# Editing a minibinder against a Mycolicibacterium protein

The target's only tryptophan sat on a helix beside a set of strands rich in aromatic and aliphatic side chains. That surface, on a Halobacterial output domain-containing protein from Mycolicibacterium, was the site for a 77-residue minibinder. All structures and outcomes here were computed, so they are plausible predictions that no experiment has verified.

Target sequence: MDSAVATFTPEAEVTDEGRTYRGRDEITVWLSEAGSEYTYTTEFDHASTVGTAYADVVQHLEGDFPGGVADLHYRFTLDGELISRLVIEP

Starting binder: MSRPLSWEELLEAVRRRVERSGSPEAREYLERLASLSGPERDLAYAVVMFFLNKGDREFAEEWLRAAVELAEEAARR

Computed backbone of the complex, before any changes:
């Protein structure tokens, strides 16, 4: 369970829904937060990389959230096999 | 205390989820994941570990597909 936070560098940053969590203590809080209040399906749309240091995974969502349809970006900045930054945004 | 999963531990965690799903397509992606090496494996590791740690615990074979395709694309330069 707590091994999840170890996949981030000690000073990693996560930005999700406009909120930024910095460092493993705050990211642990982010990981423990309740799941989505909405019900939705996801479908992989596309992904891209710059070498092995940056990846952007785009998921197509359909569900009962406002608008009902969205493309969501998961933008990873990597330091080896660890995540140094993750931004989750439409 | 906490430590990152080894590659083999990650593969086992993914394997259990693939078997629960029963999806032949997911099994194919698992085999491709297991064949990775080098820096592109590190990329796949990060993406898969994020997926495994997603709060809803739902297996989403699309994340497995994404990780494999990202790594294979990175290997092509």

At the start, binder helix 3 placed F50 against target W30, Y74, F76 and L86, while helix 4 lay along the strands bearing target F44 and V57. Each design was made from the current lead and compared with it.

## 1. A66E

Per the model, A66E probably lowered affinity. Binder A66, on helix 4, had packed against target F44, and with glutamate the binder could not be placed reliably. A longer, charged side chain likely suited this close aromatic contact poorly.

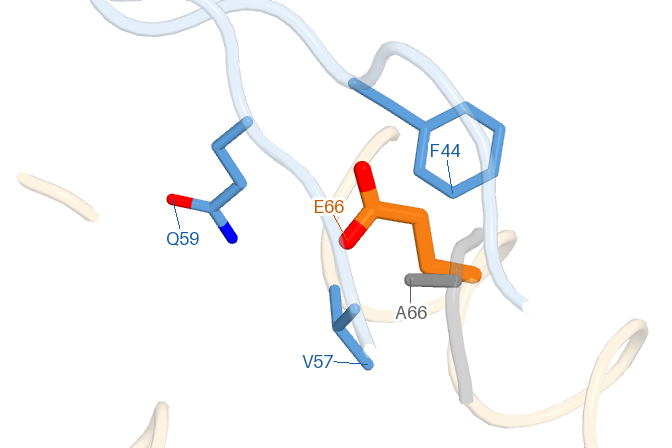
A66E near target F44, V57 and Q59, with the old side chain gray, the new one orange and target residues blue. Dashes in these pictures mark polar contacts in a single prediction; only those that persist from model to model count as bonds in the text.

## 2. K54I

K54I was predicted to favor binding and entered the current lead. On binder helix 3, the lysine had grazed target Y74, whereas isoleucine grazed target L31. Removing a charge beside nonpolar residues may have helped, though such faint contacts explain little.

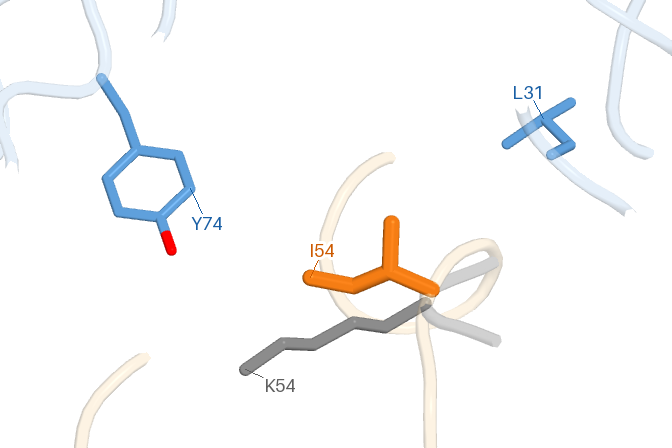
K54I beside target L31 and Y74.

## 3. N53S + W63Y + E73R

Put simply, N53S + W63Y + E73R made the modelled binder stick far less tightly, with no dependable placement. Binder N53 had hydrogen-bonded to target T7 and the A4 backbone, W63 had covered target V57, Q59 and Y74, and E73 had skimmed target A47 to T49. No edit could be blamed individually.

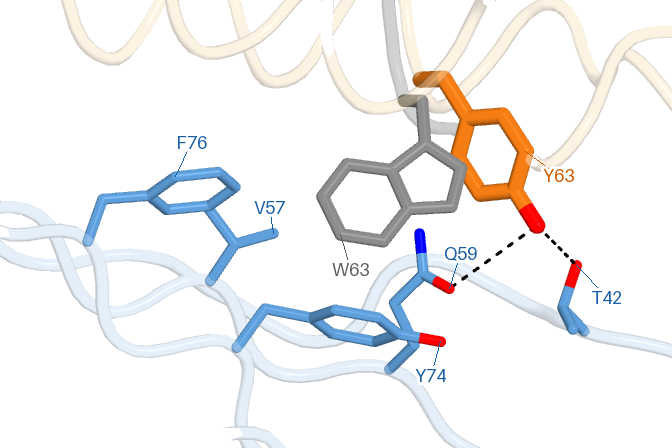
W63Y among target T42, V57, Q59, Y74 and F76.

## 4. P4Y + I54H + L70Y

In the model, P4Y + I54H + L70Y probably cut affinity sharply, leaving the complex uncertain. Binder loop residue P4 had rested on target A6, and I54 near target L31. On helix 4, L70 had nestled against target A47, S48, T49 and A55, where tyrosine may have been too bulky.

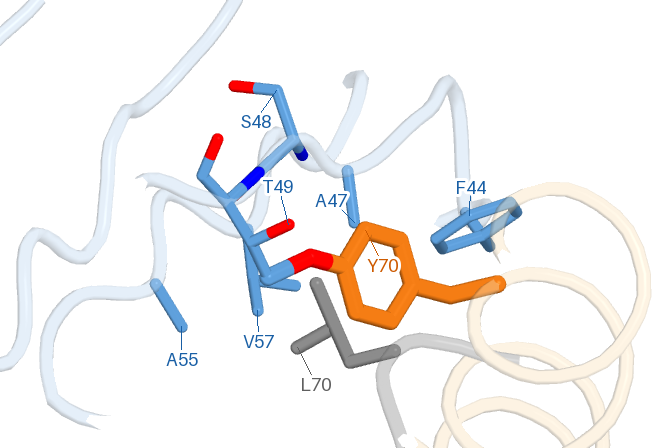
L70Y with target F44, A47, S48, T49, A55 and V57.

## 5. S2A + L70E + A74L

S2A + L70E + A74L was computed to be strongly unfavorable for binding, and no convincing complex emerged. Binder S2 had only brushed target D2, and A74 target T49, G51 and T52. Burying glutamate in the leucine's place was a plausible cost, as was crowding at binder position 74.

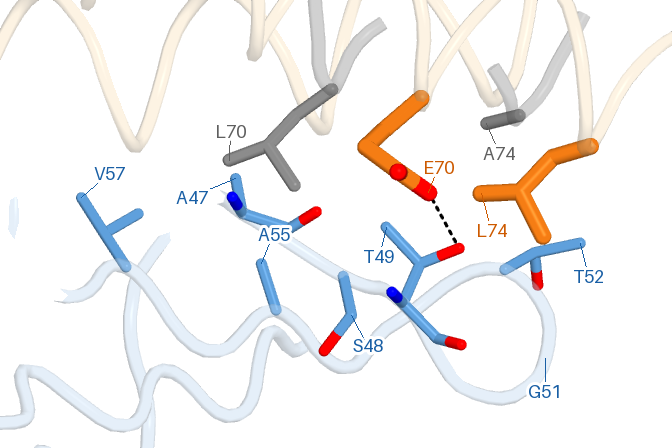
L70E and A74L near target A47, S48, T49, G51, T52, A55 and V57.

## 6. A46I + F50Y + L70I

A46I + F50Y + L70I was expected to loosen the binder's grip, and its position became unclear. Binder A46 had packed on target L78, and F50 on target Y74, F76, I83 and L86. The edits may have put a hydroxyl in greasy surroundings and awkward β-branching at binder positions 46 and 70.

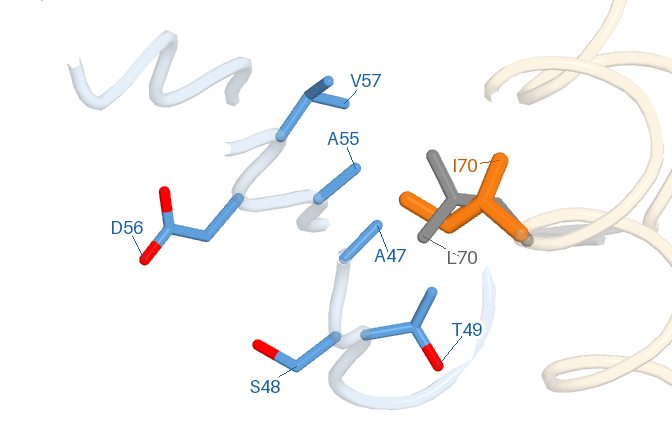
L70I against target A47, S48, T49, A55, D56 and V57.

## 7. L43F + E62D + A66K

According to the model, L43F + E62D + A66K probably reduced affinity greatly, with no settled binding mode. Binder L43, on helix 3, had touched target T49 and L78, while E62 on helix 4 had hydrogen-bonded to the target F44 backbone. A66K echoed the earlier placement of a long, charged residue against that ring, though it was not tested alone.

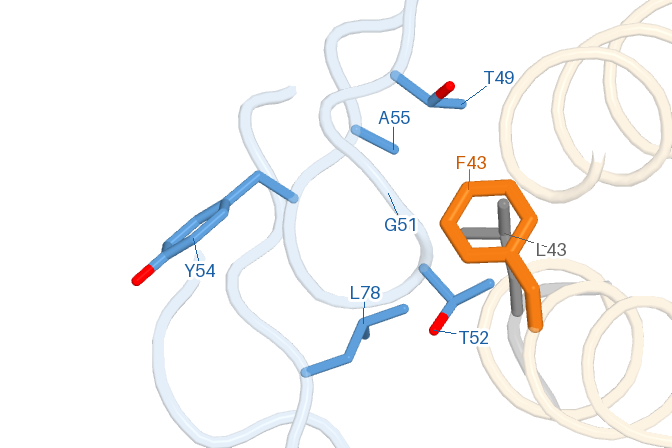
L43F, overlaid on the earlier design's pose, with target T49, G51, T52, Y54, A55 and L78.

## 8. R3W + M49L + E73L

R3W + M49L + E73L was predicted to be very unfavorable for binding. Binder M49, on helix 3, had packed against target T7, while R3 and E73 were marginal contacts. The model no longer located the binder with confidence, and the old contacts did not explain why.

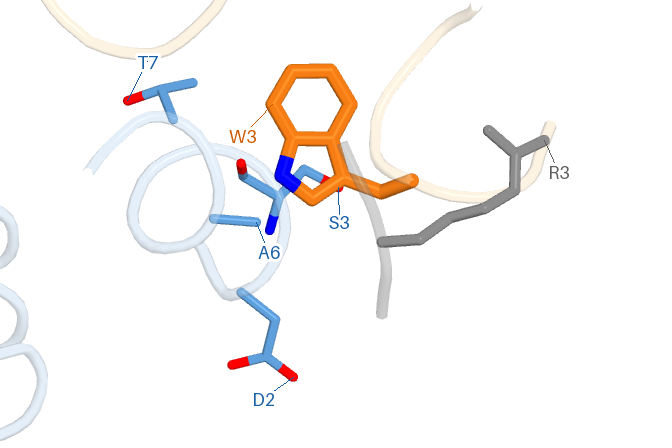
R3W near target D2, S3, A6 and T7.

## 9. A74M

A74M alone made the binder hold much less tightly in the prediction, and left its placement unresolved. The alanine, late in binder helix 4, had lightly touched target T49, G51 and T52. Methionine may have been too long to sit comfortably beside that loop.

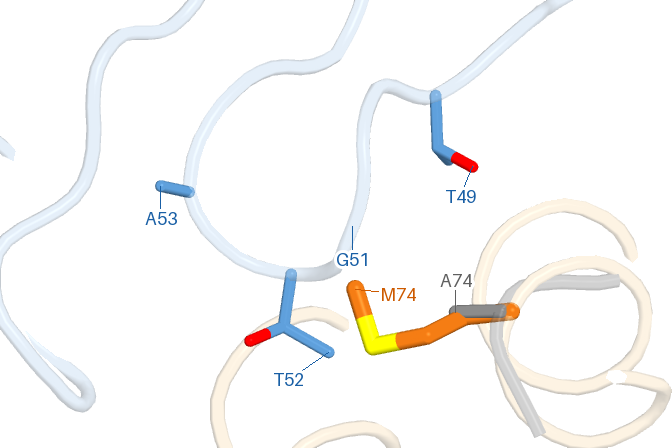
A74M, superimposed on the earlier design's pose, with target T49, G51, T52 and A53.

## 10. E62D + W63L + E73Q

Per the model, E62D + W63L + E73Q probably boosted affinity, and this design became the current lead. Binder D62 kept the hydrogen bond to the target F44 backbone. Q73 packed on target T49 and bonded to its backbone, perhaps because an amide can donate hydrogen bonds as well as accept them.

Binder L63 gave up the tryptophan's contacts with target V57, Q59 and Y74. Elsewhere, binder V47 gained target F76 and L43 lost target T49. The benefit could be assigned only to the combination.

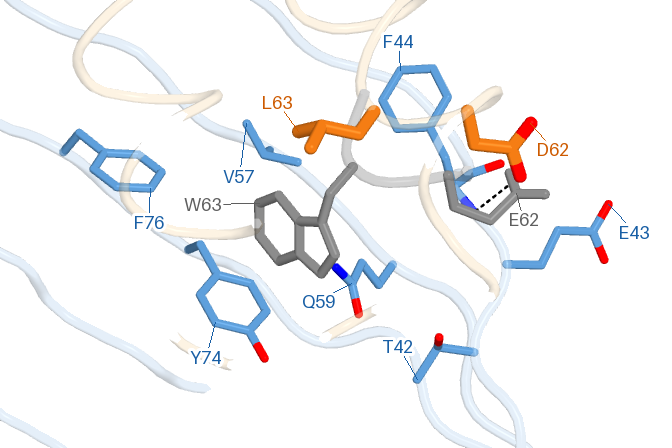
E62D and W63L with target T42, E43, F44, V57, Q59, Y74 and F76.

## 11. M49R + F59M + Q73F

M49R + F59M + Q73F was computed to be unfavorable for binding. Binder R49 added a hydrogen bond to the target S3 backbone. However, loop residue M59 lost the phenylalanine's packing on target E43, F44 and Q59, and binder F73 could not replace glutamine's bond to target T49. These losses may have outweighed the gain.

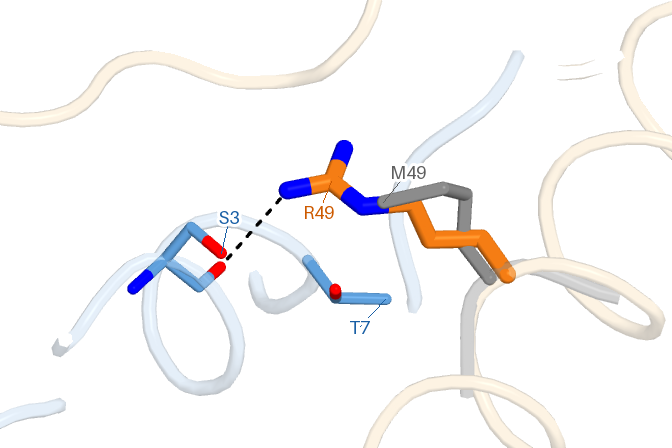
M49R beside target S3 and T7.

## 12. P4Y + N53F + F59H

Put simply, P4Y + N53F + F59H left the modelled binder sticking about as before, and the current lead stayed. Binder Y4 only brushed target A6, F53 still packed on target A4, and H59 traded its packing for a faint touch on target T42. This suggested that binder F59 was not essential, and that P4Y had not driven design 4's decline.

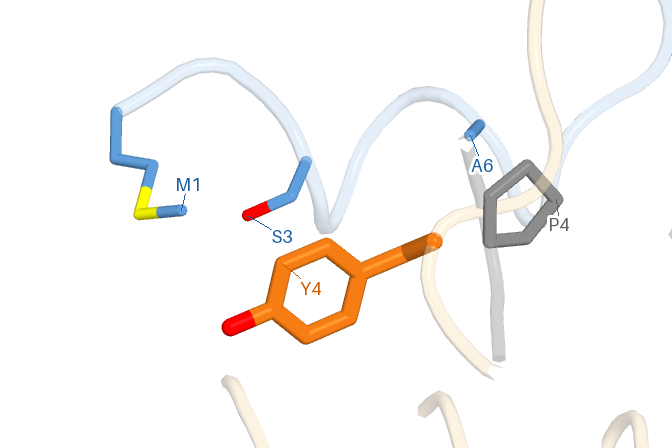
P4Y near target M1, S3 and A6.

## 13. S2L + F51V + A66L

In the model, S2L + F51V + A66L probably weakened affinity severely, and no credible pose remained. Binder S2 had been peripheral, but F51, on helix 3, had spanned target V57, Q59, Y74 and F76. Valine likely underfilled that space, while leucine may have crowded target F44.

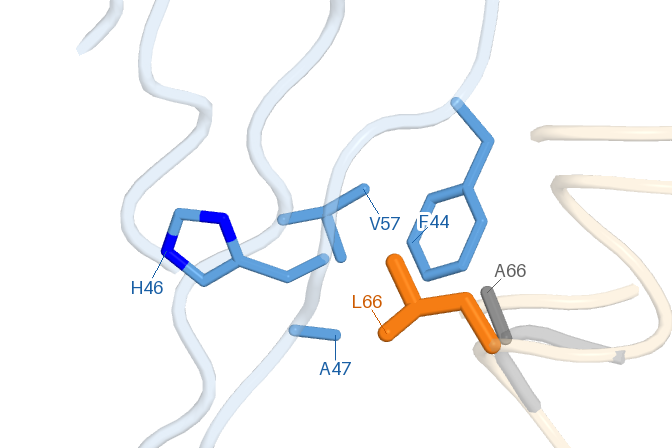
A66L, laid over the earlier design's pose, with target F44, H46, A47 and V57.

## 14. M49R + N53S + R77Q

M49R + N53S + R77Q was predicted to favor binding and was carried into the current lead. Binder R49 again bonded to the target S3 backbone while packing on target T7, and S53 kept contact with target A4. At the binder's C-terminus, Q77 turned a glancing contact into hydrogen bonds to the backbone of target T49 and G51. The added backbone bonds plausibly helped, though none of these edits was isolated.

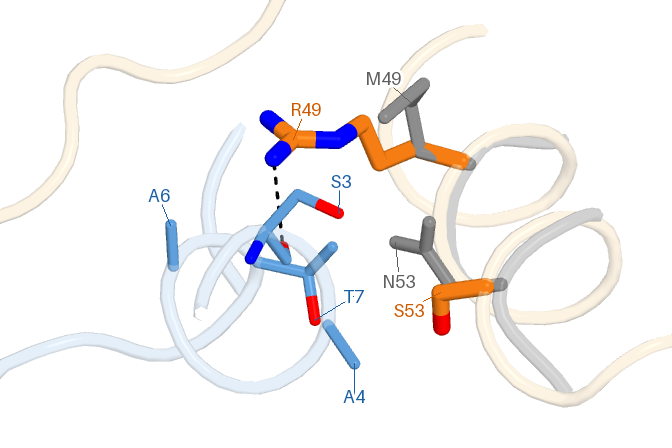
M49R and N53S with target S3, A4, A6 and T7.

## 15. V47I + F51L + A74M

V47I + F51L + A74M was expected to make the binder cling far less tightly. Binder I47 still touched target F76, but L51 lost the ring's contacts with target V57, Y74 and F76. Binder M74 pressed on target G51 and T52, and Q77 lost its bond and packing with target T49. A new contact between binder L63 and target Q59 evidently did not compensate.

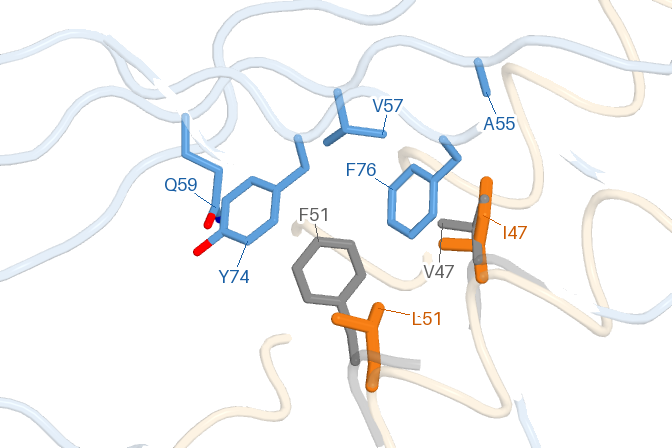
F51L and V47I near target A55, V57, Q59, Y74 and F76.

## 16. M1E + S2M + L70W

According to the model, M1E + S2M + L70W probably lowered affinity steeply, leaving no trustworthy arrangement. Binder M1 had made no lasting contact, and S2 had packed on target D2. Tryptophan may have fitted the L70 site poorly, since every design replacing that leucine had fared worse, though always with other edits present.

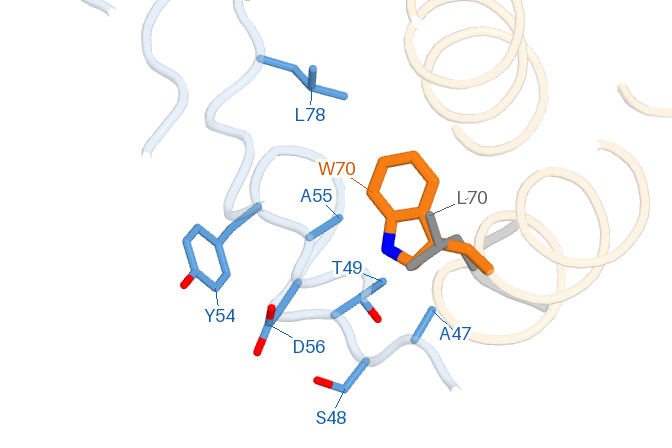
L70W with target A47, S48, T49, Y54, A55, D56 and L78.

## 17. A74M

A74M, now on the updated current lead, was computed to be unfavorable for binding. The methionine packed on target T52, but binder Q77 lost its packing on target T49. Extra bulk here seemed to disturb a neighboring contact.

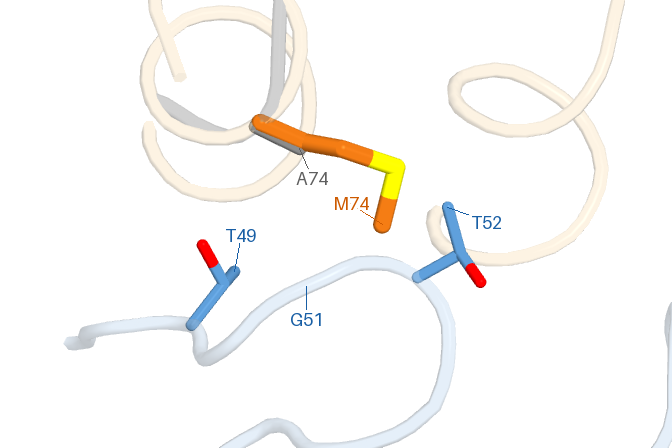
A74M beside target T49, G51 and T52.

## The final design

Design 14 was the best overall, carrying M49R + N53S + K54I + E62D + W63L + E73Q + R77Q. It was predicted to bind far better than the start, with a confidently modelled interface.

Final binder: MSRPLSWEELLEAVRRRVERSGSPEAREYLERLASLSGPERDLAYAVVRFFLSIGDREFAEDLLRAAVELAEQAARQ

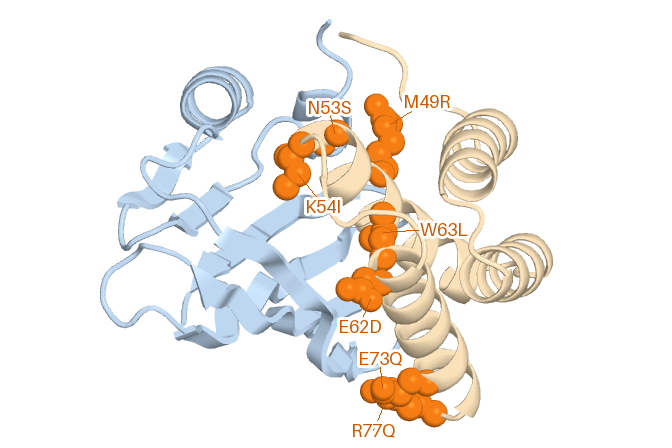
The final complex, with the target pale blue, the binder pale orange and side chains changed from the start as orange spheres.

## What this target wants

The predictions favored a hydrophobic core on binder helix 3: F50 against target F8, W30, Y74, F76, I83 and L86, and F51 against target V57, Y74 and F76. On helix 4, they favored leucine at 70 and small alanines at 66, facing target F44, and at 74, beside the target G51 loop. A large aromatic at binder position 63 was dispensable.

Around that core, they favored polar side chains that reach target backbone: binder R49 to target S3, D62 to F44, Q73 to A47 and T49, and Q77 to T49 and G51. An isoleucine was preferred to lysine at binder position 54.

The clearest things to avoid, each tested singly, were glutamate at binder position 66 and methionine at 74. Evidence from combined edits also argued against enlarging A66, shrinking F51, adding a hydroxyl to F50 or replacing L70.